# Nanobody variants modelled against a putative heavy-metal chelation domain-containing protein

The target is a putative heavy-metal chelation domain-containing protein from Bacteria; the sequence shown may be one domain of it.

Target sequence: MSIMTEIRDMALSLAVDHPIPKIAGIVLPPFQPGEQECEDCRFMAMALEGGAAGLSYLLLPDDSADDYRRLSPQAFVGARPERYAEDFGGSDPVRNMLGLAAINAICQQVMRLTDGVPETAADSIGLMEIRDHDRVGMVGFFPPLFKYLHGSGAELVIVEKNPQLVDRYPNLPVTLDITQLKSCTKILCTSTTVLNGTLDEVLAQCRSAEHISVLGPTAGYFPDPLFARGVDVLGGRYVDDGFLLLKLIAEGKRWGGATRKLCFQKPR

Starting nanobody, numbered sequentially from its first residue: QVQLQESGGGLVQAGGSLRLSCVASGRSFSDSLMVWFRQAPGKERKFVAAIYDKWTVYAESVKGRFTISRDNAKNTVHLQMNSLKPEDTAVYYCHSEGAFHFFSYWGKGTQVTVSS

Modelled complex:
Amino acid sequence: MSIMTEIRDMALSLAVDHPIPKIAGIVLPPFQPGEQECEDCRFMAMALEGGAAGLSYLLLPDDSADDYRRLSPQAFVGARPERYAEDFGGSDPVRNMLGLAAINAICQQVMRLTDGVPETAADSIGLMEIRDHDRVGMVGFFPPLFKYLHGSGAELVIVEKNPQLVDRYPNLPVTLDITQLKSCTKILCTSTTVLNGTLDEVLAQCRSAEHISVLGPTAGYFPDPLFARGVDVLGGRYVDDGFLLLKLIAEGKRWGGATRKLCFQKPR
Amino acid sequence: QVQLQESGGGLVQAGGSLRLSCVASGRSFSDSLMVWFRQAPGKERKFVAAIYDKWTVYAESVKGRFTISRDNAKNTVHLQMNSLKPEDTAVYYCHSEGAFHFFSYWGKGTQVTVSS
């Protein structure tokens, strides 16, 4: 069973056990494929009645652009978020984008109802406890980690999927070869690997890892499926004010003030 | 609205110095990797230097001659370019790279011309 279907089934089970409001709104920022130098990073959000919300990310291939543009925000108002969560884990990138937003909204509604937002660790990257003898694997590109590597003896490898990124930073240790993760003792992995269906492949390479963190704003769900796979920390964003979040995204403004850090640590 | 604005380019004789600045507006870039790239005529854009906090990395062709620095309070990045050579002639671009390529932005560039 894929990580995506386990996260889906977890969210749908929570929606059986807890009252989940209808969708009050959705924000769908413009999608413009074909950026030459870097992909525009786009976030969308789905808000429920009462203000719980879920973020998702426009991780869409160019040939999904028409399907994305055909979406009407009004069509979502009054629907149950479970309807979209059910699609998560399939082959359609637009349905997976919508499904993740719905899953996050459901999970964060449950966090509101159960006071289930963990007390925030001040330093989620510090939880990796990087030491001089470590070999650190970064899946995706995460500049805040460089602060912890400065002046340390730790080795670094950065695994990316886009060949253009290898050549962009010739002095950075960027590779397309995920087998370089086999010898890494500490792993930091982007949460977009959940959305694009590659997390299980990444984890299969992490044979030496003493610590695995999965980080990214779209990791707004409960961590249980990831903890079962050996992930130690799941870090994302909790939405405090879903209606403010929608407004800020629609206006192209900074939206971090509508959210706070969400950080789950695997129990010892 | 997020914008990166470069300044400080111009014409300088070989052996001279220039200081480039990049002012960011619309969001804090304290959590971003700030990067200088350059593009010579007819060539692809190439990496020059990057900074995150105190961590820095340089292209081999500029190491020892160029220094990147940042002032997070002013949301500004600088590139001090010393001992300039004609081959340093290019449009210099400021680039912000956020975590996992989220919120990546490019400036419009500033021309540096080094005459012999």

Every structure and every outcome below was computed; none was measured in a binding experiment.

1. The first variant carried Y52→N in CDR2, and it was predicted to be very harmful. In the starting design, which served as the first reference, Y52 lay against the target's P143, P144, F146 and K147. The model could not place N52 with confidence. Asparagine is smaller and more polar than tyrosine and has no aromatic ring, so it probably filled this largely nonpolar site poorly. The reference kept Y52.

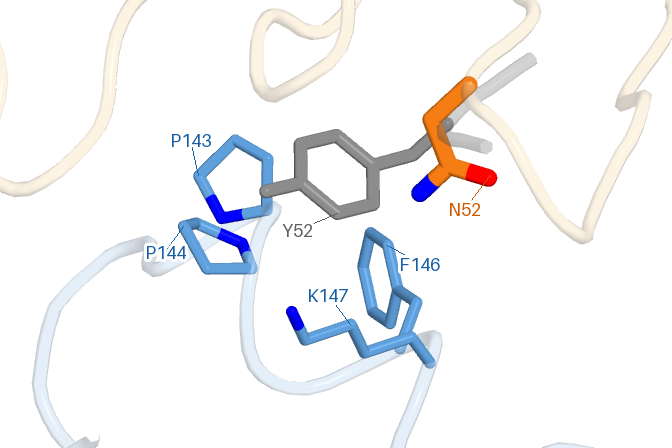
Close-up of Y52→N with target residues P143, P144, F146 and K147; the old side chain is gray, the new one orange and the target's residues blue. In every panel, a dashed line is a polar contact in that particular model; the text counts only contacts that most of the models share.

2. The next variant, A99→W in CDR3, was predicted to be helpful. The binder's A99 had touched only the target's F142. W99 kept that contact and added P143 and P144, while the binder's W55 gained contact with the target's H150. A likely reason is size: tryptophan offers far more nonpolar surface than alanine. The variant became the new reference.

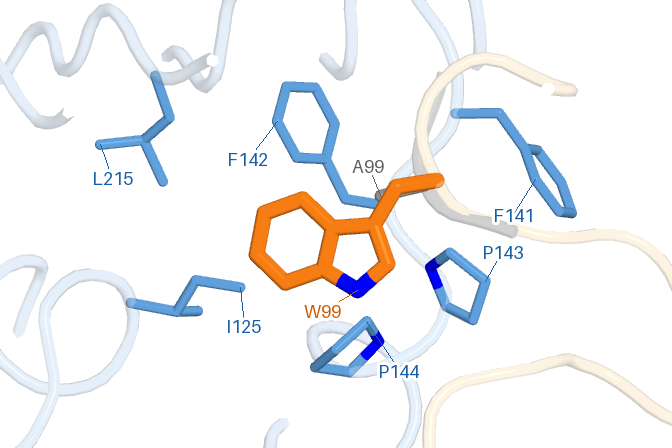
Close-up of A99→W with target residues I125, F141, F142, P143, P144 and L215.

3. With E97→W, also in CDR3, the modelled interface deteriorated badly. In the reference, E97 touched the target's F141, formed a salt bridge with R168 and hydrogen-bonded to Y169. W97 packed against F141, L165 and Y169 but could not replace the salt bridge. The binder's F100 also lost its backbone hydrogen bond with the target's F141. The lost negative charge is the plainest explanation, since extra nonpolar contact did not make up for it. E97 was retained.

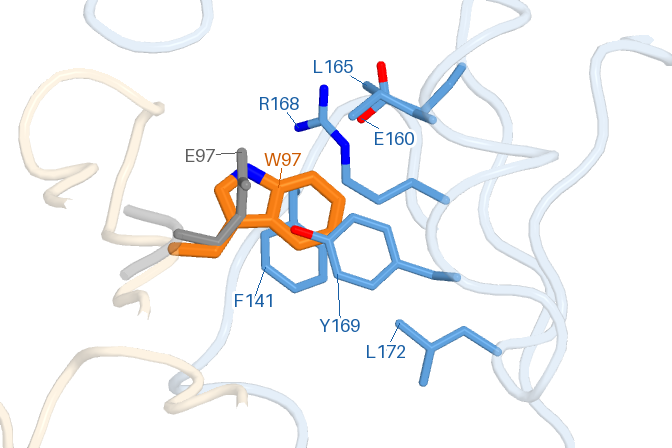
Close-up of E97→W with target residues F141, E160, L165, R168, Y169 and L172.

4. A paired variant, A59→K + H95→Q, was predicted to impair binding severely. A59, in CDR2, had only grazed the target's N171, whereas H95, in CDR3, had hydrogen-bonded to the target's Y169. Neither new side chain was placed with confidence. Losing the H95 bond may have mattered, but this pair alone cannot show which replacement did the damage. Neither was carried forward.

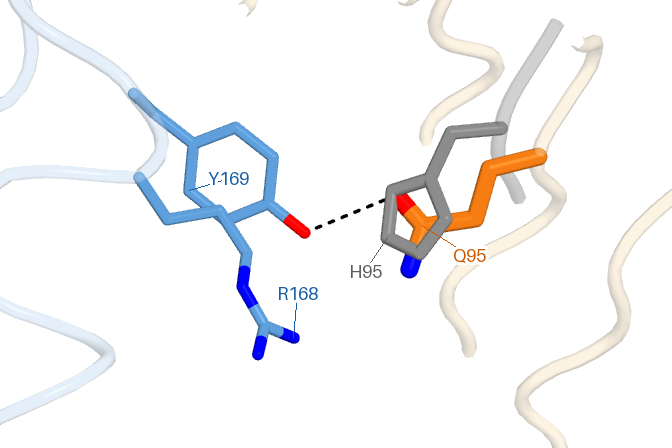
Close-up of H95→Q with target residues R168 and Y169.

5. For R27→D in CDR1, predicted binding was reduced, though less drastically. R27 had made only slight contact with the target's R254, a residue of like charge. D27 packed against R254 and formed a salt bridge with it, as opposite charges should. Elsewhere, however, E97 lost its hydrogen bond to the target's Y169, W99 lost P143 and F103 lost D40. Those losses may have outweighed the new salt bridge, although the contacts do not settle the matter. The reference still had R27.

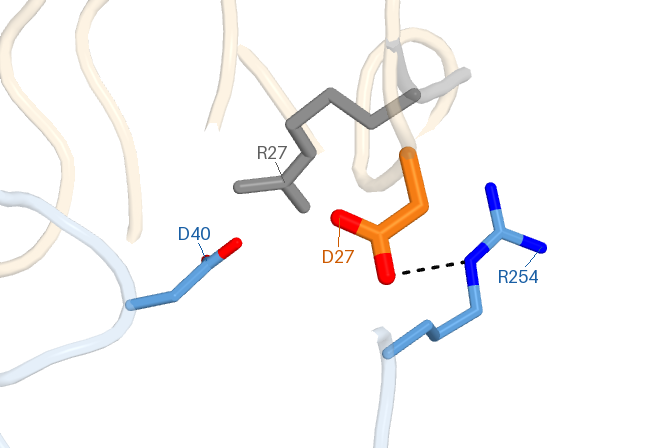
Close-up of R27→D with target residues D40 and R254.

6. Three replacements came together in W55→Y + A59→K + H101→G, and the modelled interface improved. Y55, in CDR2, kept all of W55's contacts: the target's F146, H150 and L172. K59 still only brushed N171. In CDR3, H101 had packed against F141, E160 and L165 and hydrogen-bonded to E160; G101 held no lasting contact. Meanwhile W99 gained P217, and F100 gained G140 and F141. Removing the bulk of H101 may have let the loop settle differently, but the gain belongs to the set. It also shows that A59→K can be tolerated in this company, which shifts some suspicion for trial 4 onto H95→Q. All three entered the reference.

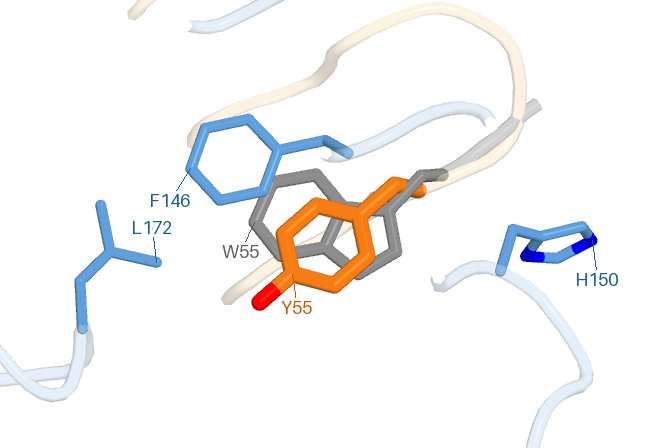
Close-up of W55→Y with target residues F146, H150 and L172.

7. The variant S28→E + L33→A + Y105→L was predicted to be very harmful. In the reference, the binder's S28 only skimmed the target's R254, L33 packed against F141, P143 and F146, and Y105 packed against E39. None of the three new side chains had a confident position. Alanine is much smaller than leucine and would fill less of the nonpolar site, a plausible contributor, but the three effects cannot be separated. The reference was unchanged.

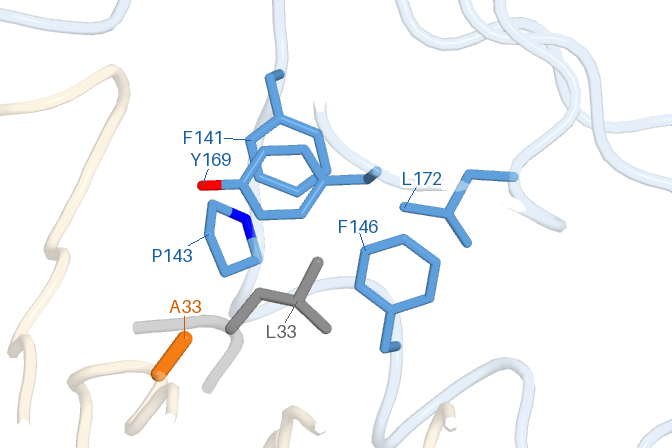
Close-up of L33→A with target residues F141, P143, F146, Y169 and L172.

8. Position 97 was revisited with E97→M, and a large predicted loss followed. E97 was again touching the target's F141 and Y169, paired with R168 and hydrogen-bonded to Y169. M97 had no reliable placement. Like tryptophan in trial 3, methionine is uncharged and cannot form the salt bridge with R168, so the same inference covers both variants. E97 stayed.

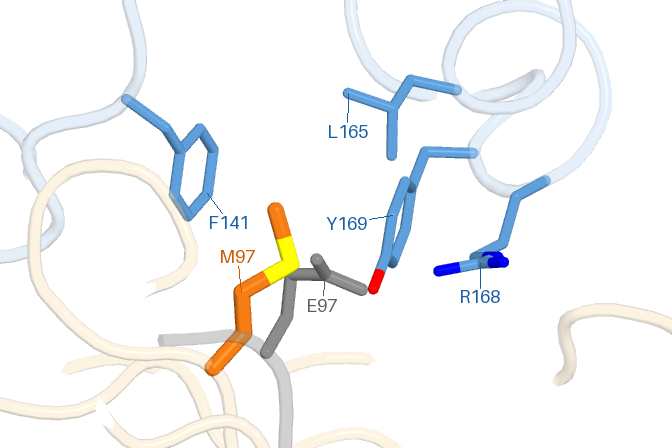
Close-up of E97→M with target residues F141, L165, R168 and Y169.

9. Predicted binding was greatly reduced by D31→L in CDR1. D31 had made only light contact with the target's P143 and P144, and L31 held no steady contact at all. The changes lay elsewhere: L33 exchanged F146 for Y169, F47 lost N171 and K54 lost H150, while F102 gained P217 and F103 gained W255. Direct contacts at position 31 do not explain so large a loss. D31 remained in the reference.

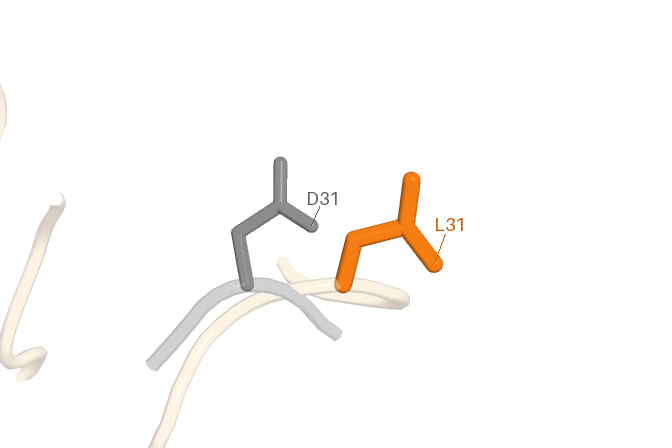
Close-up of D31→L, with no target residue close enough to be drawn.

10. In CDR2, Y52→H + Y55→H was predicted to be very harmful. Y52 had covered the target's P143, P144, F146 and K147, and Y55 had covered F146, H150 and L172. Neither histidine was confidently placed. Histidine's ring is smaller and more polar than tyrosine's, which probably suits these nonpolar surfaces less well. The result agrees with trial 1 at position 52, but cannot isolate position 55. Both tyrosines were kept.

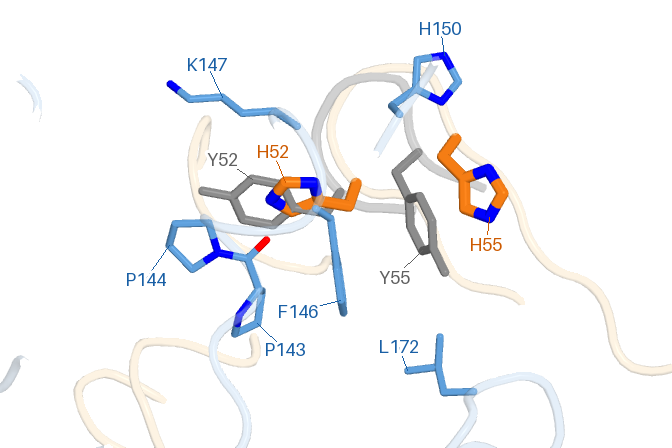
Close-up of Y52→H + Y55→H with target residues P143, P144, F146, K147, H150 and L172.

11. Another pair, Y58→V + S104→A, brought a large predicted loss. Y58, in CDR2, had just reached the target's N171, and V58 kept no steady contact. In CDR3, A104 still lightly touched E37 and C38, and now E39 as well. As in trial 9, L33 exchanged F146 for Y169, while F47 lost N171 and K54 lost H150. The local contacts were too slight to explain the result or to assign blame. The reference kept Y58 and S104.

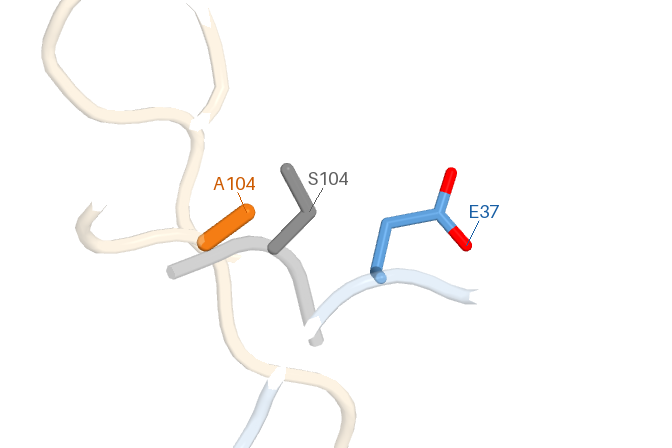
Close-up of S104→A with target residue E37.

12. The variant S30→E + F102→M was predicted to improve binding. S30, in CDR1, had no steady target contact, and neither did E30. In CDR3, F102 had packed against the target's R42, F43 and Y57; M102 kept only Y57, and W99 lost P144. The contact list therefore shrank while the prediction improved, and it does not explain the gain. Methionine is still nonpolar, which fits the retained contact with Y57, but neither replacement can be credited alone. Both joined the reference.

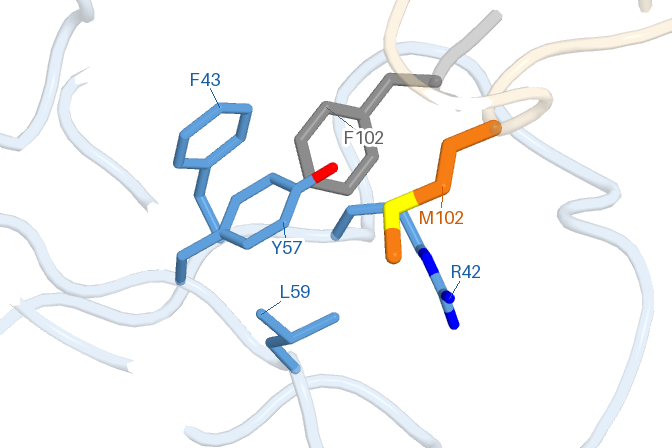
Close-up of F102→M with target residues R42, F43, Y57 and L59.

13. At position 101 in CDR3, G101→L was predicted to be harmful. G101 had no lasting target contact, whereas L101 packed against the target's L165, and W99 regained P144. More contact did not mean a better prediction. Leucine's bulk may have disturbed a loop that glycine accommodated, though the contacts do not show this directly. G101 was kept.

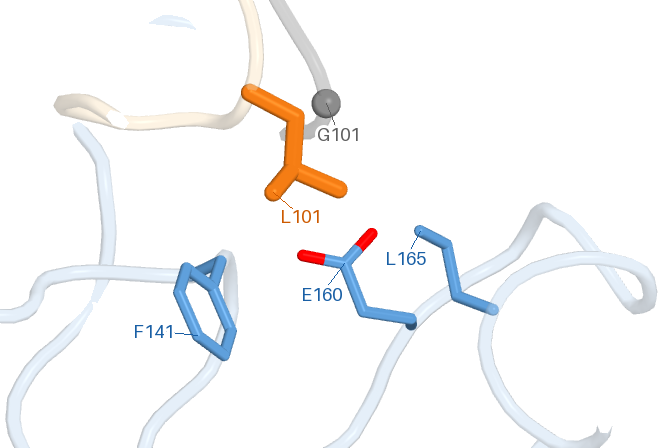
Close-up of G101→L with target residues F141, E160 and L165.

14. With S32→D in CDR1, the modelled interface deteriorated sharply. Both S32 and D32 only grazed the target's P143. Around them, R27 gained R254, W99 gained P144 and F100 gained L188, with no contact recorded as lost. The contacts thus leave the loss unexplained. The reference kept S32.

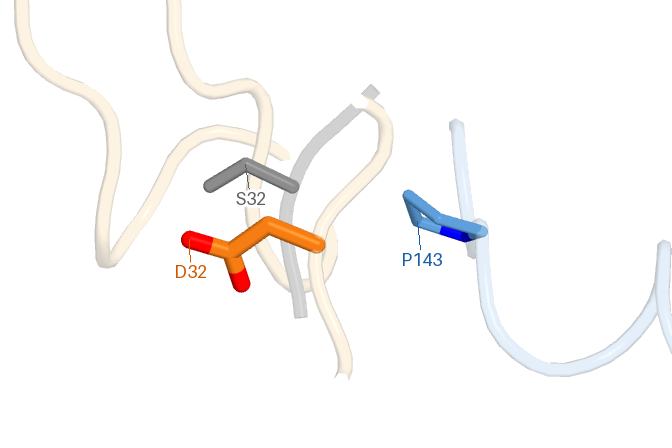
Close-up of S32→D with target residue P143.

The overall best design is therefore the variant from trial 12, carrying A99→W, W55→Y, A59→K, H101→G, S30→E and F102→M. It is predicted to be far better than the starting design, with moderate confidence in its modelled interface.

Final nanobody: QVQLQESGGGLVQAGGSLRLSCVASGRSFEDSLMVWFRQAPGKERKFVAAIYDKYTVYKESVKGRFTISRDNAKNTVHLQMNSLKPEDTAVYYCHSEGWFGMFSYWGKGTQVTVSS

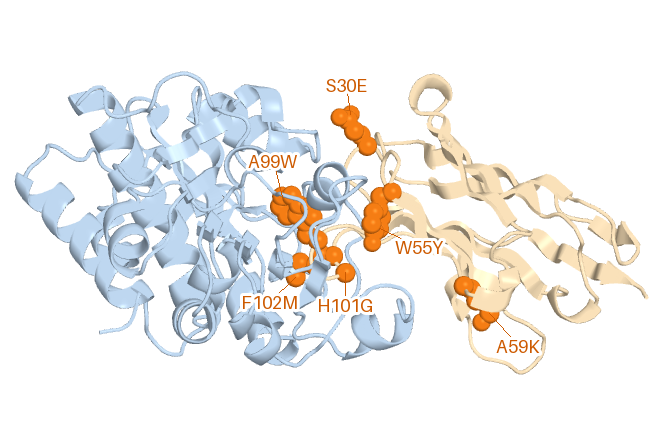
The whole final complex, with the target pale blue, the binder pale orange and the side chains that differ from the start shown as orange spheres.

For this target, the predictions favor a binder that covers the nonpolar patch around P143, P144 and F146 with large side chains. Y52 is the best-supported anchor there; smaller, more polar replacements should be avoided. Y55 and L33 appear to suit the same patch, but their unfavorable replacements were tested only in combination. W99 adds broad nonpolar surface, and its benefit was isolated. Beside R168 and Y169, position 97 needs glutamate's negative charge: neither nonpolar replacement was a predicted substitute. H95 is worth keeping, with less certainty. At position 101, glycine is favored over leucine, while methionine at 102 is supported only together with E30. R27, D31 and S32 are also best left alone, even though their direct contacts are slight. Above all, a new contact, or even a new salt bridge, should not be taken as proof of a better design.